A phenylalanine in a loop just past the end of a helix is the landmark of this site on a SnoaL-like domain-containing protein from Dietzia. Around it lie glycines, glutamates and a proline, with a second helix nearby. The binder is a nanobody, numbered sequentially along its chain rather than by an antibody convention.

Target: MKFEMPGNCGNSPRMQTVAEFARAWGEADSEFFGEWFSGEPEWAVLPGEASTSDVMNNLRGDIEELQILDVVTHGKFGSVDGTARTKSGDRLHFAHFLVFTSAAKSGKIASIRSYLVGA

Starting nanobody: QVQLVESGGGLVQVGGSLRLSCVVSGSISFLVLIGWYRQAPGKRREMVADIFFLDLTNYAGSVKGRFTISRDNAKKTSYLQMNNVKPEDTGVYYCRLLSGDDYWGQGTQVTVSS

The predicted pose of the binder on its target:
């Protein structure tokens, strides 16, 4: 997978983790999720009934190109947005909103809202 | 207080089948990523297969098409079905759980004989 990120998106440990979440989502990097989930996360894919195949495709490494635009963090919250292109040529705009178990840098990911919009 | 116990290892003839089980006990509520590693004498421990809670699976190239990993969340158990085994599959098979923390079993010996 081709992965691009602005130089200022990884300036803190929490920002690095949030950016790495987007990469791991795009590459289906189960090791990252195993490290950063301590239980079953609350993971919603939006809008509406966004198909399970879109999530499973992304988790199976079906993203060919992923570009992060911005990462924002505050306390136990983090957000990352950007664009992706699938191997089939579909373009997606994504945003992941993450809630960690605590504001501490050792906090794990407790919930994710993934917003996926076709281009 | 988390314990991983492998079973089902033993002697198997080339081309045969064997099923390994890993039961997770203790203060674990959910299996995020569970899988199997192996170590042959004189070699490094290598990943064999793992399974993520959304049923995404990964296999080493050397076992694709021959081994199948599965899980039973209610029993907190992972299974490794080993079919068409080869001499190079001989080794100690370890269960690994990654659920925030990293846990390892004690291992079970698999020996493939001709």

All structures and binding effects here are computed, not measured, and may be mistaken.

That phenylalanine is target F37. At the start, the nanobody's CDR1 lies along the target stretch from S30 to E40, while CDR2 reaches from F37 across to M56 and R60. In CDR3, R96 forms a salt bridge with target E31, and L98 rests on the same helix.

Round 1 makes the swap L56F in CDR2, where the leucine touches target R60. Predicted engagement of the target intensifies. The phenylalanine keeps R60 and also reaches target A28, M56 and N57, so the ring probably covers surface that leucine leaves open. This variant becomes the parent sequence, the baseline for further swaps.

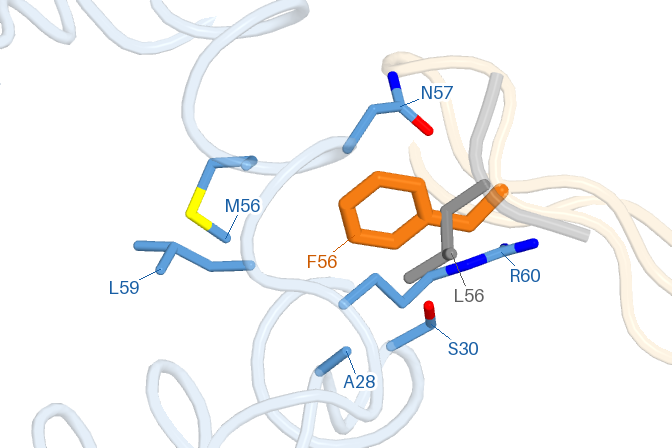
L56F, with the old side chain in gray, the new one in orange, and target residues including A28, M56, N57 and R60 in blue. The close-ups each come from a single predicted structure, whose polar contacts are dashed; the discussion ignores those that don't recur across predictions.

Round 2, F56W, replaces that ring as it lies against target A28, M56, N57 and R60. What this does to modelled binding is strengthen it. Tryptophan retains A28, M56 and R60, adds target F33 and hydrogen-bonds to N57. The indole seems to suit this partly polar patch by offering both a broad face and an NH donor. W56 is carried forward in the parent sequence.

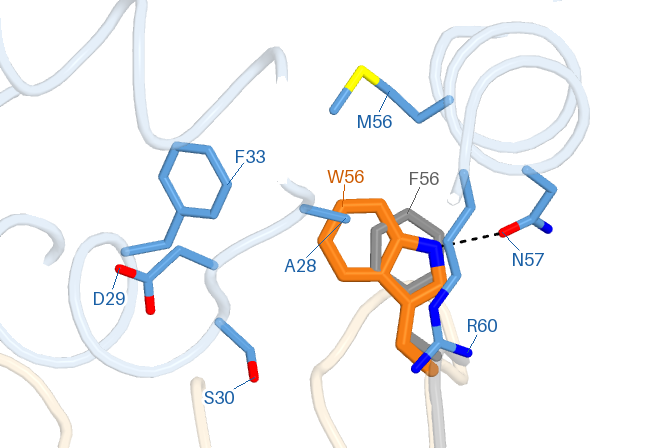
F56W among target A28, F33, M56, N57 and R60.

Round 3 tries S99E in CDR3, where serine only grazes target G34, F37 and S38. The swap is predicted to disfavor binding. Glutamate lies against target S38 and G39 and hydrogen-bonds to the G39 backbone, while binder V32 shifts from target G34 to G39. The new bond may not repay the cost of fitting a longer, charged side chain here, and serine stays.

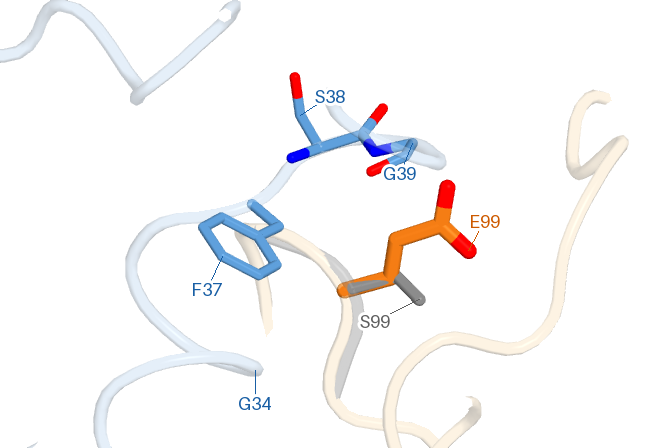
S99E beside target G34, F37, S38 and G39.

Round 4 is L54A, at a CDR2 leucine resting on target S53 and M56. Computed engagement wanes sharply. Alanine finds no stable contact, and although other binder residues pick up new ones, W56 loses target F33, R60 and its bond to N57. The leucine, which is kept, likely both covers the second helix and steadies the tryptophan.

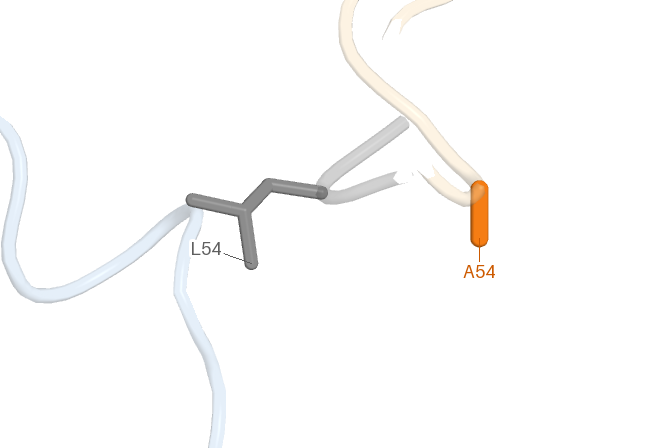
L54A, with the old binder laid onto the new pose.

In round 5, F30K changes a CDR1 ring that lies over target G39 and E40. Its predicted effect is to weaken binding. Lysine keeps E40 but loses G39, and no salt bridge appears. An opposite charge nearby is apparently not enough, so the parent sequence stands.

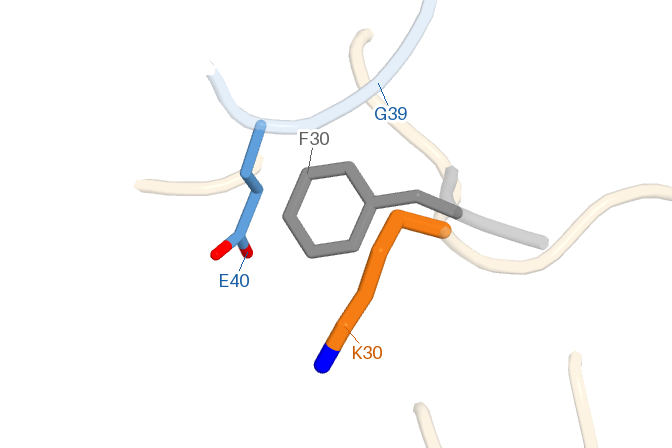
F30K next to target G39 and E40.

Round 6 brings G100L to CDR3, where the glycine backbone hydrogen-bonds to the backbones of target G34 and F37, and to target K108. This strongly disfavors modelled binding, and the variant cannot be placed reliably on the target. Such a close approach of main chains probably depends on glycine's small size or flexibility.

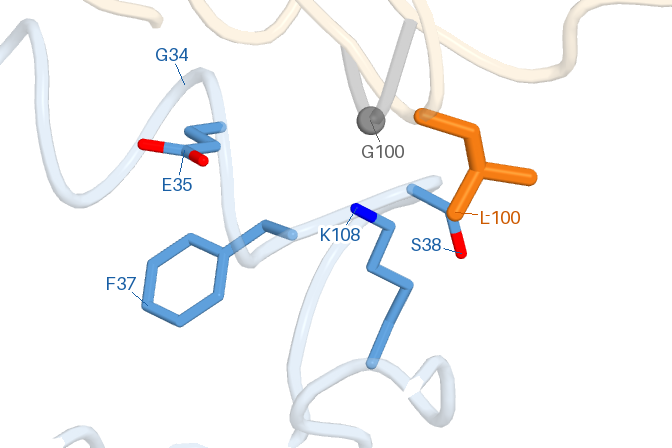
G100L laid onto the earlier pose, near target G34, F37 and K108.

Round 7 returns to the parent sequence with S99F, at the serine that brushes target G34, F37 and S38. Predicted engagement falls steeply. The ring meets target S38 and G39, but binder G100 loses its bonds to target F37 and K108, and binder F30 leaves G39. Bulk here appears to pry the neighboring backbone away, and the swap is dropped.

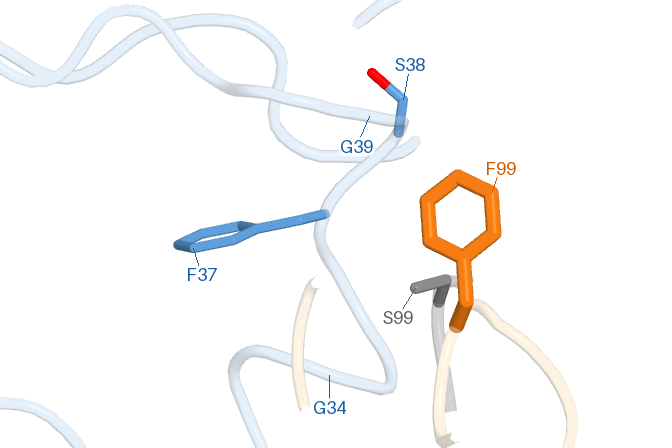
S99F with target G34, F37, S38 and G39.

Round 8 makes V32F in CDR1, where valine sits against target G34 and F37. What this does to computed binding is weaken it greatly. The phenylalanine keeps F37 but trades G34 for target G39 and P41. The ring is probably too large for the valine's niche, so valine remains.

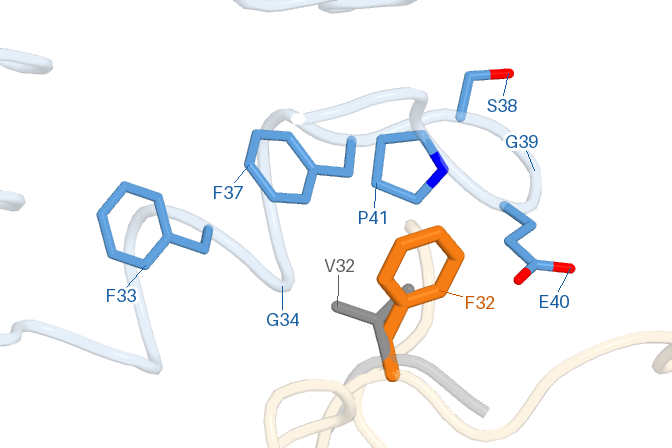
V32F among target G34, F37, G39 and P41.

Round 9, G100Q, revisits the glycine whose backbone bonds to target G34, F37 and K108. Glutamine is predicted to disfavor binding heavily, and no trustworthy arrangement of the complex emerges. A polar side chain fares like the greasy one, suggesting that the trouble is having a side chain at all.

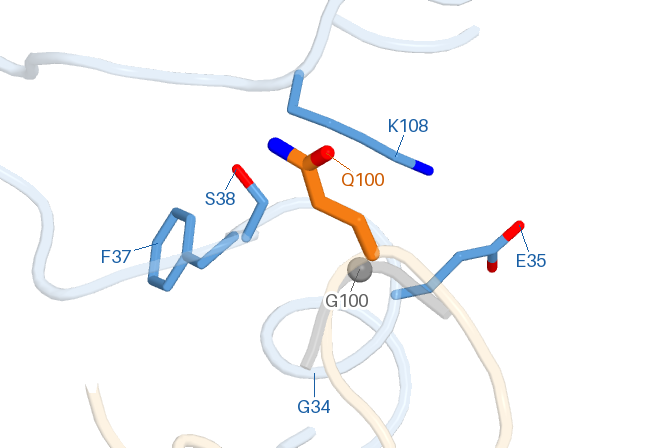
G100Q laid onto the earlier pose, near target G34, F37 and K108.

Round 10 tries F52H in CDR2, where the ring contacts target S30 and F33. Modelled engagement drops sharply. With no dependable placement, there are no new contacts to read. Histidine is smaller and more polar, and may be a poor partner for the target's phenylalanine.

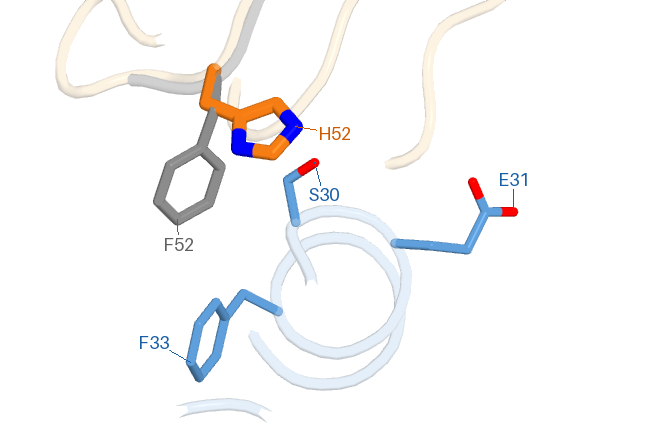
F52H laid onto the earlier pose, beside target S30, E31 and F33.

Next door in the parent sequence, round 11 makes F53P, at a ring lying on target F37 and P41. The expected effect is much weaker binding, and the variant's position on the target is uncertain. Proline removes the aromatic surface and constrains the CDR2 backbone, and either could be responsible.

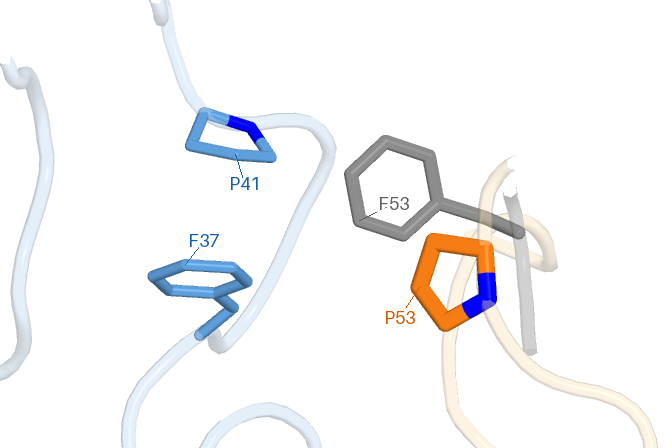
F53P laid onto the earlier pose, beside target F37 and P41.

Round 12 is W56S, at the tryptophan that touches target A28, F33, M56 and R60 and bonds to N57. The swap disfavors predicted binding. Serine only skims target S30 and M56, binder L54 loses target S53, and binder T57 and N58 lose their hydrogen bonds to R60. The large ring, which is retained, seems to hold its neighbors in place too.

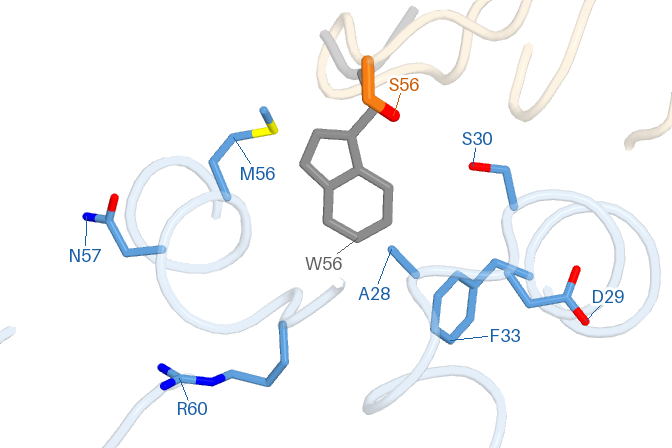
W56S among target A28, S30, F33, M56, N57 and R60.

Round 13 makes F30S, at the ring over target G39 and E40. Predicted engagement persists essentially unchanged. Serine touches E40 and hydrogen-bonds to its backbone, binder F53 also reaches E40, and binder V32 moves from target G34 to G39. These contacts may offset the missing ring, but the parent sequence keeps phenylalanine.

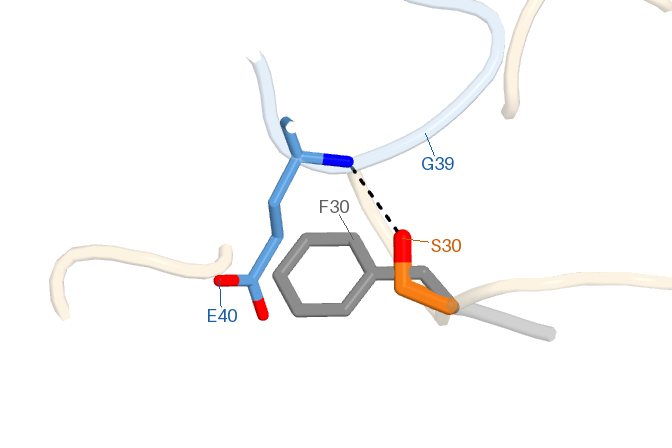
F30S next to target G39 and E40.

In round 14, L54P replaces the leucine on target S53 and M56. What it does to modelled binding is weaken it severely. Proline holds only S53, binder F53 exchanges target F37 for E40, and binder N58 loses its bond to target R60. Like alanine, proline misses target M56, which suggests that leucine's reach matters.

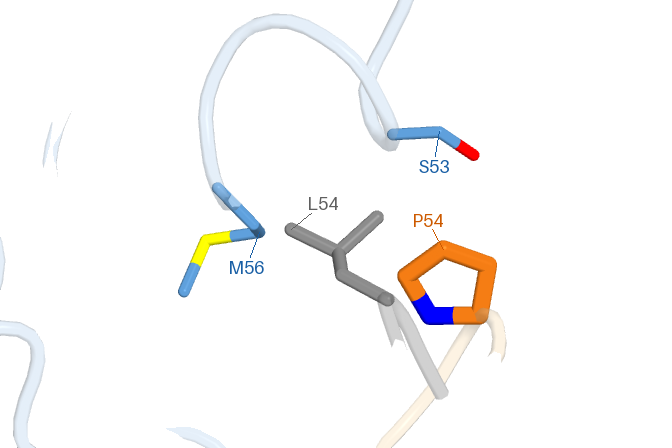
L54P beside target S53 and M56.

Round 15 puts F53K into the parent sequence, at the ring against target F37 and P41. This is computed to disfavor binding. Lysine keeps F37, which binder F52 now also touches, but gives up P41. Binder F30 loses target G39, and binder G100 its bond to F37. Lysine's aliphatic stem probably replaces only part of the ring's surface.

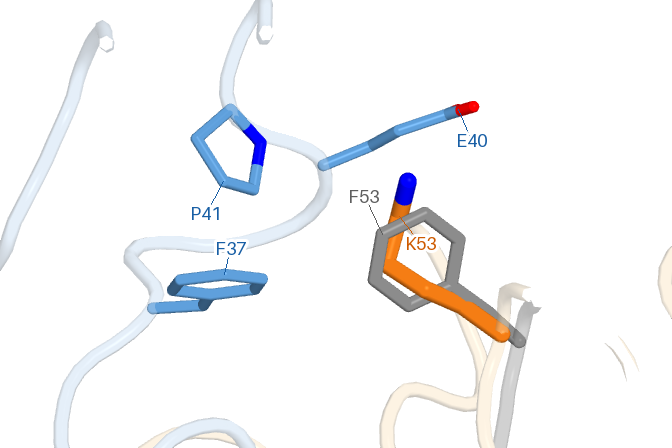
F53K with target F37, E40 and P41.

Round 16 tries F30L, again at the phenylalanine covering target G39 and E40. Predicted engagement wanes. Leucine preserves those contacts, but binder F53 slips off target P41. Since serine is tolerated here while leucine and lysine are not, neither size nor hydrophobicity gives a simple explanation.

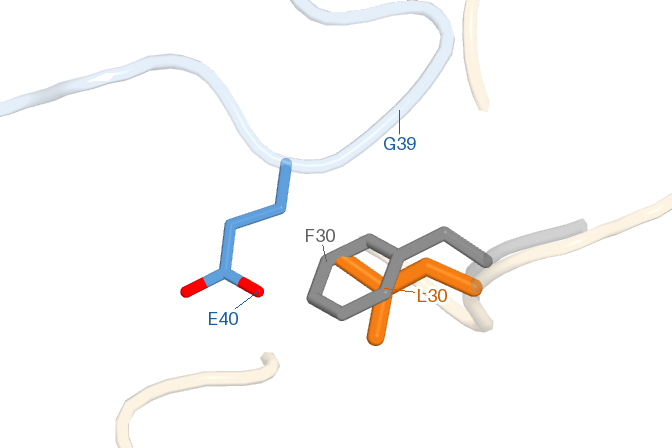
F30L next to target G39 and E40.

Round 17 is T57Q in CDR2, where the threonine backbone hydrogen-bonds to target R60. The swap leaves predicted binding about as it is. Glutamine makes only glancing contact with R60, so that bond may contribute little on its own. The parent sequence is unchanged.

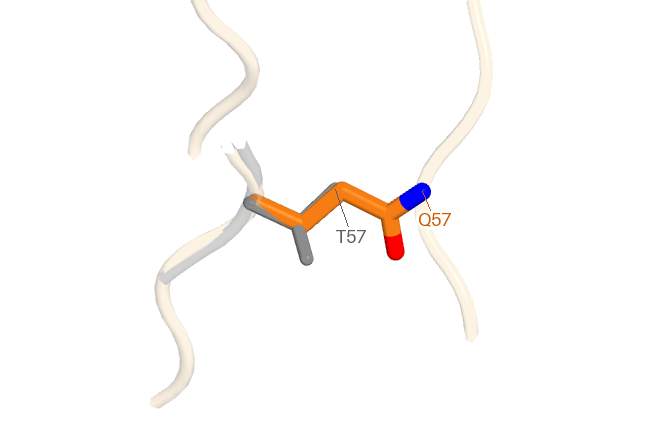
A close view of T57Q in the binder.

Round 18 makes S99R, at the serine in light contact with target G34, F37 and S38. Arginine strongly disfavors modelled binding, and no convincing placement results. Acidic, aromatic and basic replacements all trail serine, which points to limited room more than to charge.

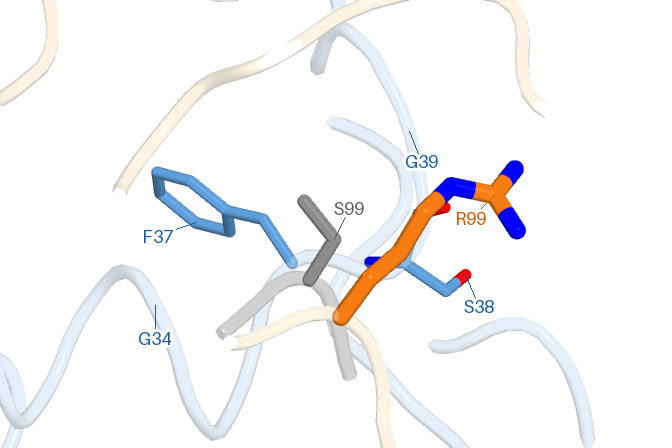
S99R laid onto the earlier pose, near target G34, F37, S38 and G39.

Round 19, V32Y, changes the valine tucked against target G34 and F37. Computed engagement falls away steeply, leaving the geometry of the complex unresolved. As with phenylalanine, an aromatic ring is probably more than this space accepts.

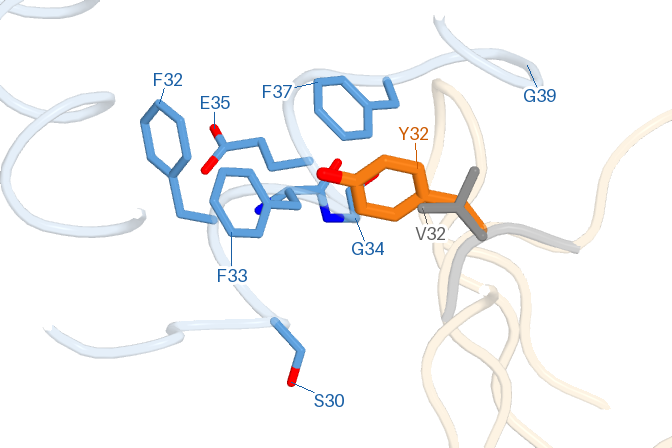
V32Y laid onto the earlier pose, among target F33, G34, F37 and G39.

The best design overall is the parent sequence from round 2, which differs from the start only by L56W. It is predicted to bind better than the starting nanobody, and its interface is modelled with confidence.

Final nanobody: QVQLVESGGGLVQVGGSLRLSCVVSGSISFLVLIGWYRQAPGKRREMVADIFFLDWTNYAGSVKGRFTISRDNAKKTSYLQMNNVKPEDTGVYYCRLLSGDDYWGQGTQVTVSS

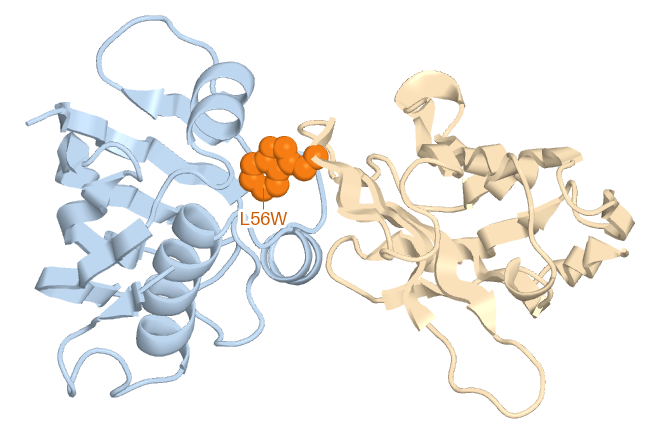
The whole final complex, with the target in pale blue, the binder in pale orange and binder W56 as orange spheres.

What the predictions favor against this target is a hydrophobic CDR2 alongside small residues where the chains come close. Binder position 56 prefers a large aromatic, best of those tried a tryptophan spanning target A28, F33, M56 and R60 and bonding to N57. Binder F52 and F53 supply rings for target F33 and for F37 and P41 respectively, while L54 supplies aliphatic reach to target M56. Shorter, polar or proline replacements in this stretch are best avoided.

Near target G34 and F37, the models favor a compact valine at binder position 32, a small serine at 99 and glycine at 100, whose backbone does the bonding. Binder R96 keeps its salt bridge to target E31, though no swap tests it. Position 57 accepts glutamine and position 30 accepts serine, without predicted gain. Added bulk is expected to pay at binder position 56 and to cost at 32, 99 and 100.